# Antibody Fv design against a PqqD family protein from Bradyrhizobium

Target sequence: MALTTTVPQLISQQFDSEVVLANYQNGVYYNLDGSAAQIWLGLKANRTVEEIARALADTTGDDPASIAQAVQAFTDSMLAEGLIAEGTADARLETWAPVLSGAFVTPEFQRFDNLRELLLMDPVHDAGEEGWPLREPHDG

Starting Fv, with each chain numbered sequentially: VH: EVQLQQSGPELVKPGASVKISCKASGYDFTRYFMNWVKQSHGKNLEWIGLIRPKKGNARYNQKFKGKATLTVDKSSRTAYMELLSLTSEDSAVYYCARMTYFVTSLDVWGAGTTVTVSS VL: DIQMTQTTSSLSASLGDRVTISCRASQDVEYYLHWYQQKPDGTVNLLIFYSFILQSGVPSRFSGSGSGTDYSLTISNLEQEDIATYFCQQGYYSPATFGGGTKLEIK

Co-folded model of the target and the binder:
Amino acid sequence: MALTTTVPQLISQQFDSEVVLANYQNGVYYNLDGSAAQIWLGLKANRTVEEIARALADTTGDDPASIAQAVQAFTDSMLAEGLIAEGTADARLETWAPVLSGAFVTPEFQRFDNLRELLLMDPVHDAGEEGWPLREPHDG
Amino acid sequence: EVQLQQSGPELVKPGASVKISCKASGYDFTRYFMNWVKQSHGKNLEWIGLIRPKKGNARYNQKFKGKATLTVDKSSRTAYMELLSLTSEDSAVYYCARMTYFVTSLDVWGAGTTVTVSS
Amino acid sequence: DIQMTQTTSSLSASLGDRVTISCRASQDVEYYLHWYQQKPDGTVNLLIFYSFILQSGVPSRFSGSGSGTDYSLTISNLEQEDIATYFCQQGYYSPATFGGGTKLEIK
């Protein structure tokens, strides 16, 4: 069964190198940074756990076996938390590669129970062109 | 109380410019994007563009590039839209509306500014 | 640009009725579909955002649903104050785009 990042009741937004996931069913939001954000973005690009782990190992130069174990464990934790689901895969992006600086850090998500405060906040890291609320069309 | 107060109606001649204002109160002006929306003939709504008040940079619907210029004055919490080279097709009601970054809805709207272009 | 279609331009219903207003996007908008009410005096209010989330202060007789390209607004137990024009808006892709509106009248 393929994994999907398209989960009902869950809004996602990317801020530079971070991803925020907001669950409107239970009022919880999550912050993913570093390797956690890149794993989630890789799943969104319809990459397998194995493809993501390989790309992270190539990018960081760290131990492939340790990275593969960490990616699988993080994927399992996201599935258990309802941040991803089993289902029809997301559309496969033609190109995707992780964007990381430095060594591989064990991925984790931070969980917060104050979603309404998030929805009213200015983007924390809005310094460049990426900090716009509306996306540019894929073929536009 | 969150409010967007727009400047009053404008009657202008073809070829002129007009600058309309939208003063924000009751919230942190720099936490939301300010948007402008054109309503033609009491019906069709068209998004003109938005501006980030914190930095003063804007993005535009391609249809309005060269027609509209968006600016802000943070100290007075006021957004402005200037419309250039007016024609009768620019006659409309213009709304300002703020956008939440995360969900992109327009959660608070001004009352609108009627611009009438006539000879 | 994403085209937003509201096929019903006007609609008449009785007080107490349930009505459903449809909105179709030309492409998947990932639940970034928002509903607005424009009163006859021109006042615009956000009703529903992200397809199904009720804006604070909006009566619970309003609800939204849909995903992908097909979305709807449901108003149950119509009241006199619901006389308005209702617009959908996608907020996923630039430029943001609106449906043509559905004018609701009470018989």

All structures and binding effects described here were computed, and none were measured.

Variant 1. Binding to the target under heavy-chain V103T and light-chain Y32F was predicted to be improved. Position 103 stayed at the edge of the interface. Without its hydroxyl, light-chain residue 32 traded a hydrogen bond to the target S12 backbone for packing against target Q13. Hydrogen bonds also formed from light-chain Y50 to target S12, light-chain Y31 to target T6, and the heavy-chain F102 backbone to target Q13. These may explain the gain, though neither substitution was tested alone. Both entered the parent sequence.

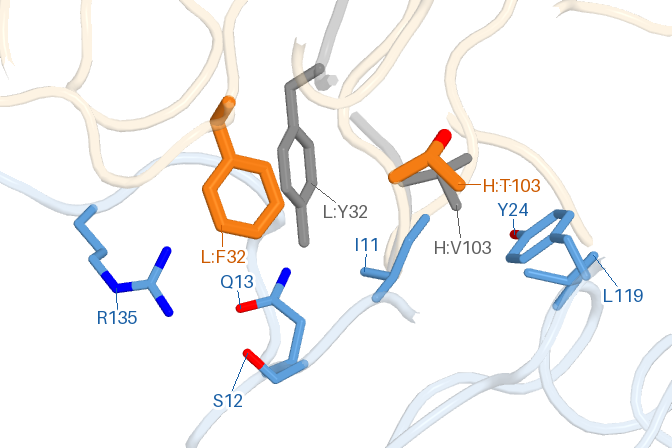
Light-chain Y32F and heavy-chain V103T near target I11, S12, Q13 and Y24, with old side chains gray, new ones orange and target residues blue. In every panel, a dashed line is a polar contact in that particular model; the text follows the consensus of the predictions, so the two can differ.

Variant 2. Variant light-chain Y93M behaved in the model as a binder equivalent to the parent sequence. In CDR-L3, tyrosine had lain against target R135 and P137, whereas methionine reached only P137. The light-chain Y50 bond to target S12 also disappeared. A ring was apparently not essential here, and the parent sequence was kept.

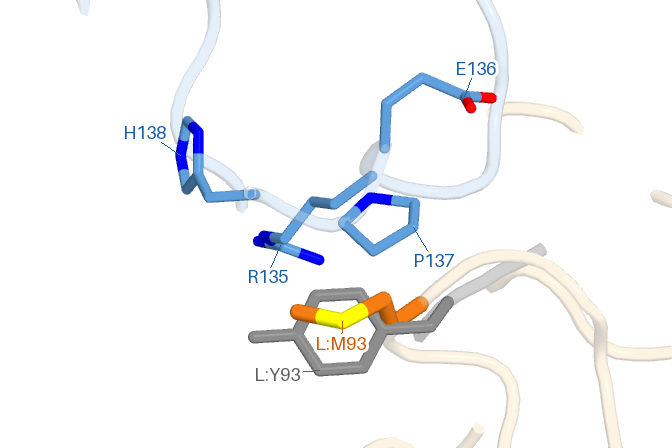
Light-chain Y93M beside target R135, E136 and P137.

Variant 3. Predicted affinity for the target after heavy-chain Y101W: improved. This CDR-H3 residue kept target F15 and P123 but left G131, W132 and P133, instead packing against L118 and hydrogen bonding to the backbone of L118 and L119. The indole probably suited the site by combining a broad nonpolar face with an NH donor. Heavy-chain K54 also gained a salt bridge to target D122, while heavy-chain R52 lost its bond to the target G131 backbone. W101 was carried forward.

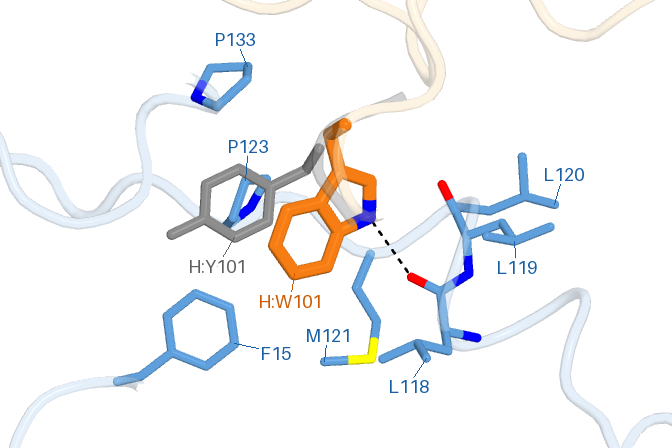
Heavy-chain Y101W among target F15, L118, L119, P123 and P133.

Variant 4. So, heavy-chain Y32M with light-chain G91I/S94W versus the parent sequence: the variant was predicted to bind far more weakly. Heavy-chain Y32 had rested on target L120, light-chain G91 had grazed target P133 and L134, and light-chain S94 had contacted target L134 and R135. No reliable bound structure emerged. Enlarging two small CDR-L3 residues may have crowded the target loop, but that remained conjecture. The set was discarded.

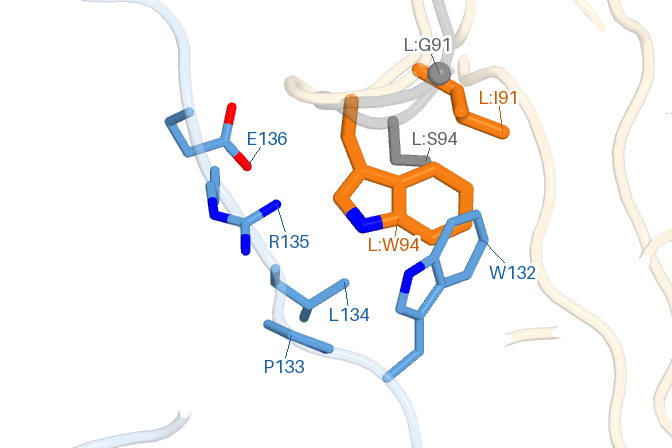
Light-chain S94W and G91I beside target P133, L134 and R135.

Variant 5. Binding under heavy-chain R31N and light-chain E30D was computed to be improved. In CDR-H1, asparagine still packed against target L120 but lacked the arginine's hydrogen bond to its backbone. In CDR-L1, the shorter acid preserved the salt bridge to target K44. Salt bridges from heavy-chain K54 and R59 to target D122 and E129, respectively, were lost, so the contacts did not explain the gain. Both substitutions joined the parent sequence.

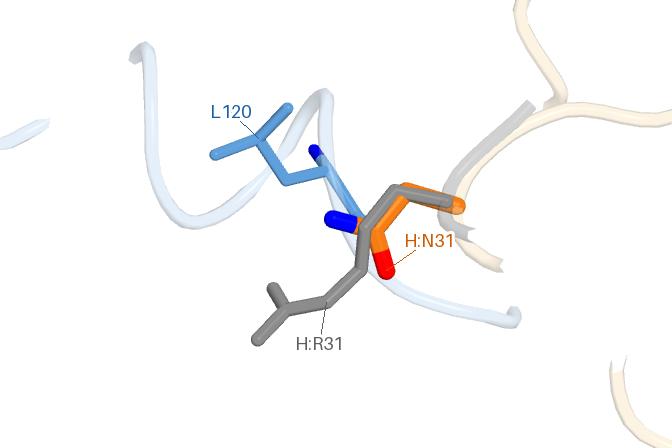
Heavy-chain R31N beside target L120.

Variant 6. Variant light-chain Y93W was predicted to behave much like the parent sequence. Tryptophan covered target R135 and P137 as tyrosine had, and heavy-chain K54 regained its salt bridge to target D122. Together with variant 2, this suggested that position 93 accepted various large side chains. The parent sequence stayed unchanged.

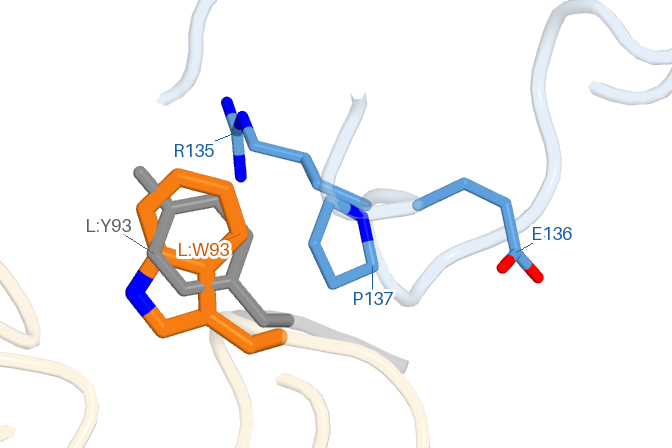
Light-chain Y93W against target R135 and P137.

Variant 7. Modelled affinity after light-chain S94I: essentially unchanged. Isoleucine retained the packing on target L134 and extended it to E136, while heavy-chain W101 lost touch with target M121. The hydrogen bond from position 94 to target R135 survived, as it joined the two backbones and needed no serine hydroxyl. The substitution was not adopted.

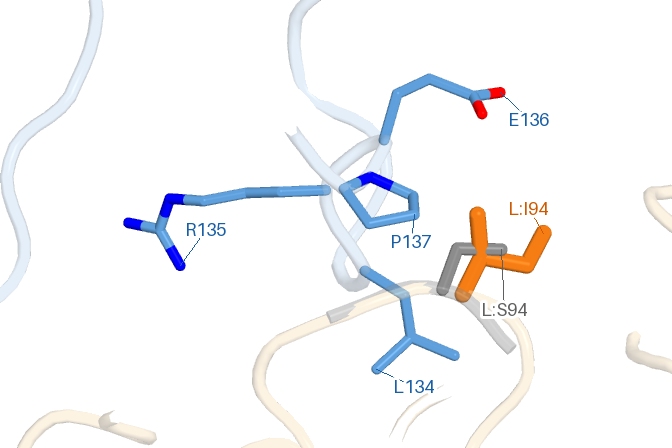
Light-chain S94I beside target L134, R135 and E136.

Variant 8. So, heavy-chain N31S/F102L versus the parent sequence: they were predicted to bind about equally. Serine added a hydrogen bond to the target L120 backbone. At position 102, leucine kept target Q13 and L119 and reached Y24, but gave up I11, V20, A22 and L118. Heavy-chain W101 gained a hydrogen bond to target Q13 and lost the one to L118. Either leucine was an adequate hydrophobic replacement or the new bonds offset a loss. Neither substitution was retained.

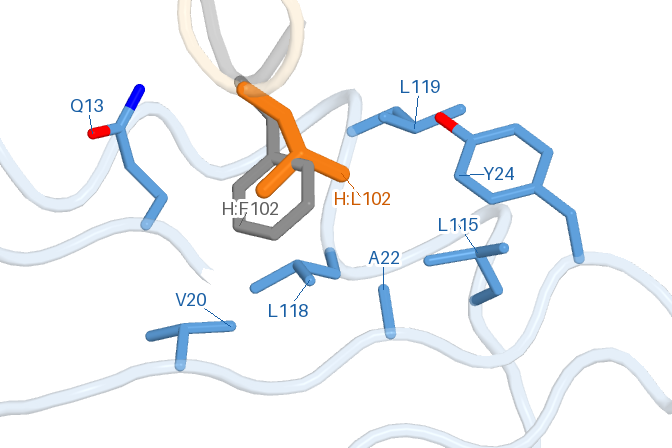
Heavy-chain F102L among target Q13, V20, A22, Y24, L118 and L119.

Variant 9. Binding under heavy-chain A58F/T103R was predicted to be severely impaired. A58 in CDR-H2 had only skirted target W132, and T103 in CDR-H3 had lain loosely near target I11 and Y24. The variant could not be placed on the target with confidence. Added bulk, or a charge beside a nonpolar surface, might have been responsible, but the effects could not be separated. The parent sequence stood.

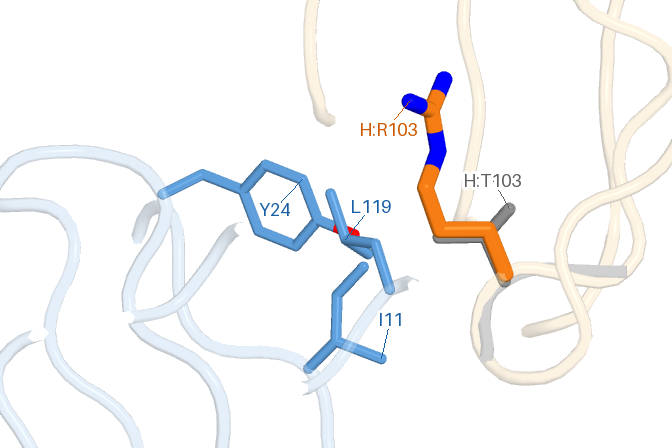
Heavy-chain T103R near target I11, Y24 and L119.

Variant 10. Variant light-chain Y31L/Y92F behaved computationally as a binder on a par with the parent sequence. Leucine lost the hydrogen bond and most of the contact with target T6. Phenylalanine kept both the packing and the backbone bond with target R135. Both hydroxyls seemed dispensable, although a restored salt bridge from heavy-chain R59 to target E129 may have compensated. The pair was not kept.

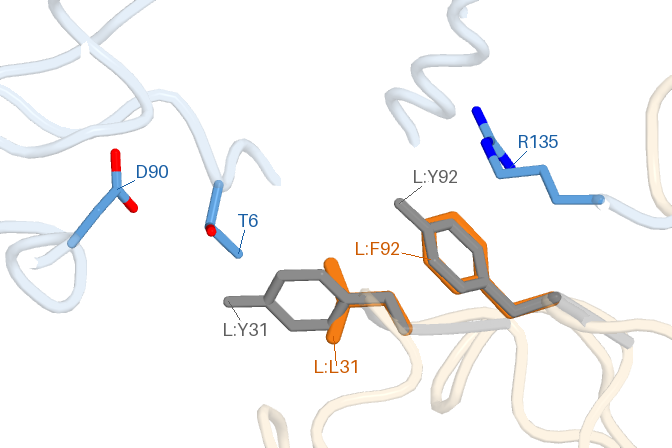
Light-chain Y92F and Y31L with target T6 and R135.

Variant 11. Predicted affinity after heavy-chain W101Y/F102I: reduced. Tyrosine returned toward target G131, W132 and P133 and hydrogen bonded to D122, abandoning the backbone of L118 and M121. Isoleucine contacted target Q13, F15, V20 and L119 but no longer I11, A22 or L118. Reversing variant 3 probably contributed, and the smaller residue at 102 may have too. The parent sequence was retained.

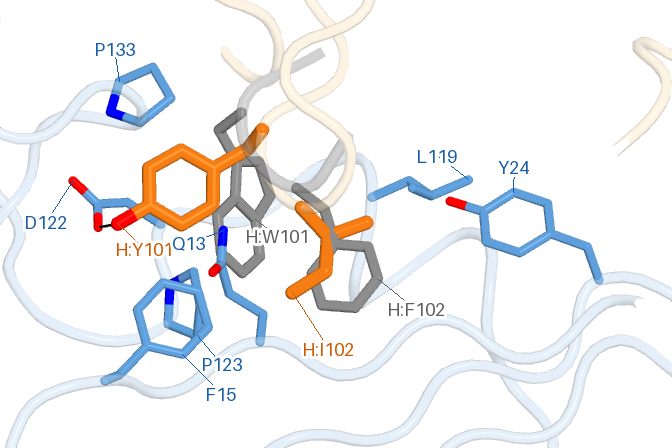
Heavy-chain W101Y/F102I among target Q13, F15, L119, D122, P123 and P133.

Variant 12. So, light-chain F49Y/Y92G versus the parent sequence: the variant was expected to bind much more weakly. Framework residue 49 lost target Y24 and kept only a slight contact with I11. Glycine at 92 preserved the backbone bond to target R135 but had no side chain to pack against it. Since Y92F had been tolerated, loss of the ring or extra loop flexibility was a plausible cause, as was the new hydroxyl at 49. Both substitutions were dropped.

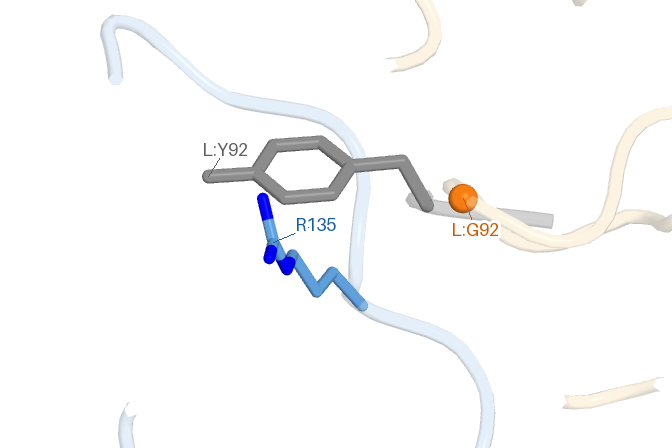
Light-chain Y92G beside target R135.

Variant 13. Binding under heavy-chain Y32F/T100I and light-chain Y93W was modelled as improved. Heavy-chain residue 32 stayed on target L120, residue 100 remained marginal to target L119, and light-chain W93 still covered target R135 and P137. The heavy-chain K54 salt bridge to target D122 returned, but it had also done so in variant 6, where Y93W alone was neutral. More hydrophobic heavy-chain residues near the target leucines may have helped, though the contacts did not establish this. All three entered the parent sequence.

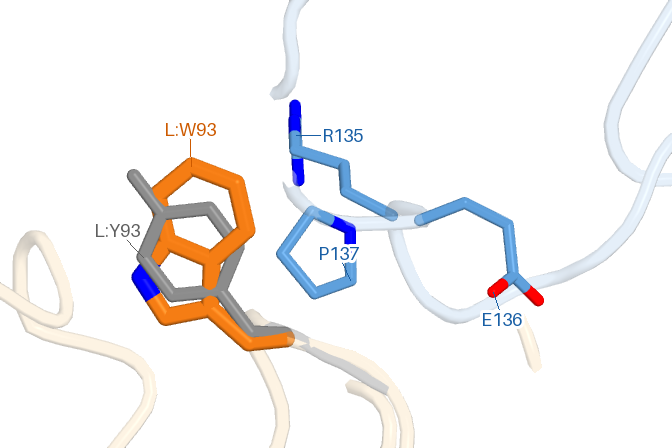
Light-chain Y93W alongside target R135, E136 and P137.

Variant 14. Variant heavy-chain W101T with light-chain I53Q behaved in the prediction as a badly compromised binder. Threonine touched only target P123 and P133, forfeiting the packing on F15, L118 and M121 and the bonds to the target backbone. In CDR-L2, glutamine kept target I11 but lost Q9. Removing the indole was the likelier cause, although it was not isolated here. The variant was set aside.

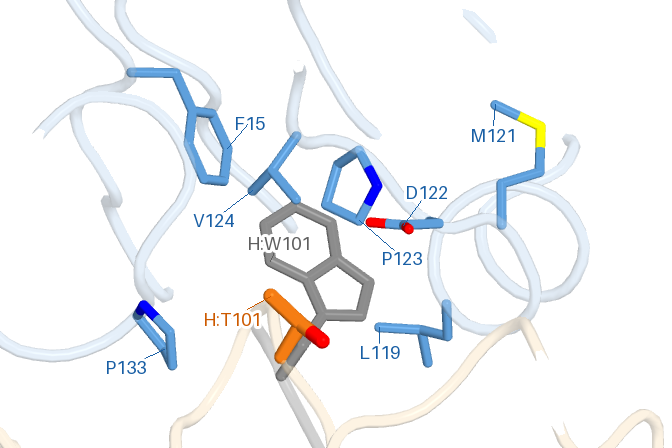
Heavy-chain W101T among target F15, L119, M121, P123 and P133.

Variant 15. Computed affinity after heavy-chain N57T/F102T and light-chain S94T: greatly reduced. Heavy-chain T57 stayed on target W132, and light-chain T94 made the same contacts as the tolerated isoleucine. Heavy-chain T102 hydrogen bonded to target Y24 and touched L119, but vacated I11, Q13, F15, V20, A22 and L118. A small polar residue probably filled this largely hydrophobic site poorly. None of these substitutions was adopted.

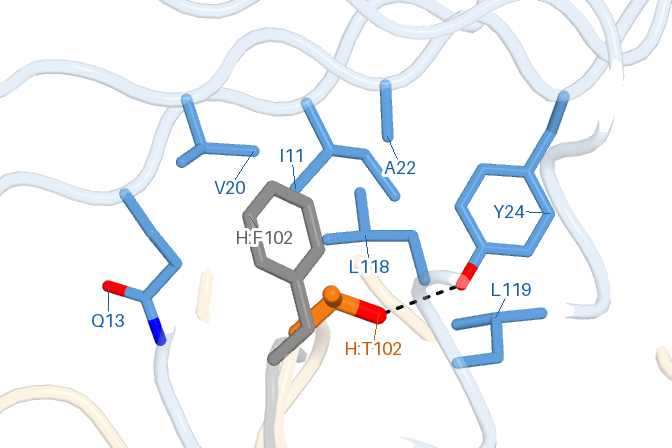
Heavy-chain F102T among target I11, Q13, V20, A22, Y24, L118 and L119.

Variant 16. So, heavy-chain R52K versus the parent sequence: their predicted binding was about the same. Arginine in CDR-H2 had packed against target W132, whereas lysine merely brushed H125, G128 and G131. The heavy-chain K54 salt bridge to target D122 also vanished. Neither contact appeared critical, and the parent sequence was left as it was.

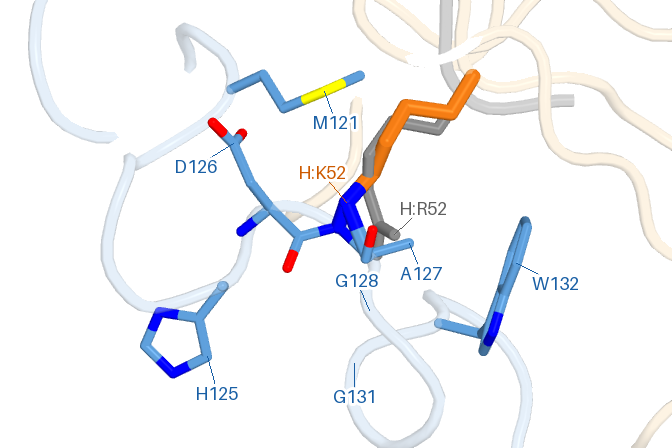
Heavy-chain R52K near target H125, G128, G131 and W132.

The best design overall was variant 13, carrying heavy-chain R31N/Y32F/T100I/Y101W/V103T and light-chain E30D/Y32F/Y93W. It had a confidently modelled interface and was predicted to bind far better than the starting Fv.

Final sequence: VH: EVQLQQSGPELVKPGASVKISCKASGYDFTNFFMNWVKQSHGKNLEWIGLIRPKKGNARYNQKFKGKATLTVDKSSRTAYMELLSLTSEDSAVYYCARMIWFTTSLDVWGAGTTVTVSS VL: DIQMTQTTSSLSASLGDRVTISCRASQDVDYFLHWYQQKPDGTVNLLIFYSFILQSGVPSRFSGSGSGTDYSLTISNLEQEDIATYFCQQGYWSPATFGGGTKLEIK

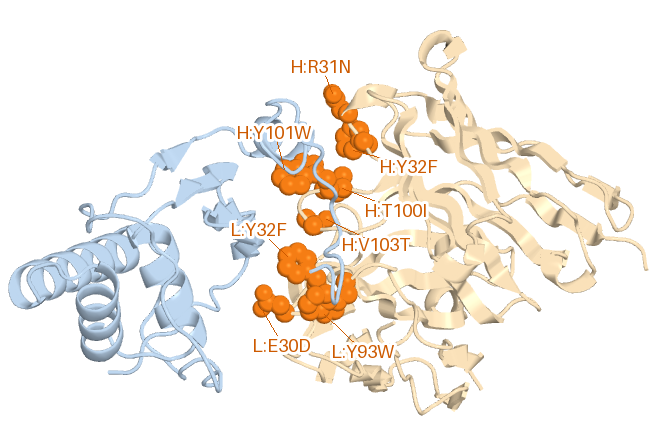
The whole final complex, with the target pale blue, the binder pale orange and side chains that differ from the start as orange spheres.

For this target, the predictions favored a large hydrophobic pair in CDR-H3. Heavy-chain W101, the only improvement isolated by a single substitution, packed against target F15, L118, M121 and P123 and hydrogen bonded to the target backbone. Heavy-chain F102 covered the strand residues I11, Q13, F15, V20 and A22 and the helical L118 and L119 of the target, with leucine a possible alternative.

The target loop from W132 to P137 was held by heavy-chain F33, W47, L50, R59 and T104 and by light-chain residues 92 to 94. There the models favored an aromatic ring at 92 and backbone bonds from 92 and 94 to target R135, and accepted tyrosine, methionine or tryptophan at 93. Heavy-chain F32 on target L120, light-chain F49 on target I11 and Y24, and an acid at light-chain 30 facing target K44 rounded out the interface. Salt bridges to target D122 and E129 came and went without tracking the outcome.

The predictions argued against small polar residues at heavy-chain 101 and 102. With less certainty, because these substitutions came in groups, they also disfavored glycine at light-chain 92, tyrosine at light-chain 49, and much bulkier residues at heavy-chain 58 and 103 or light-chain 91 and 94.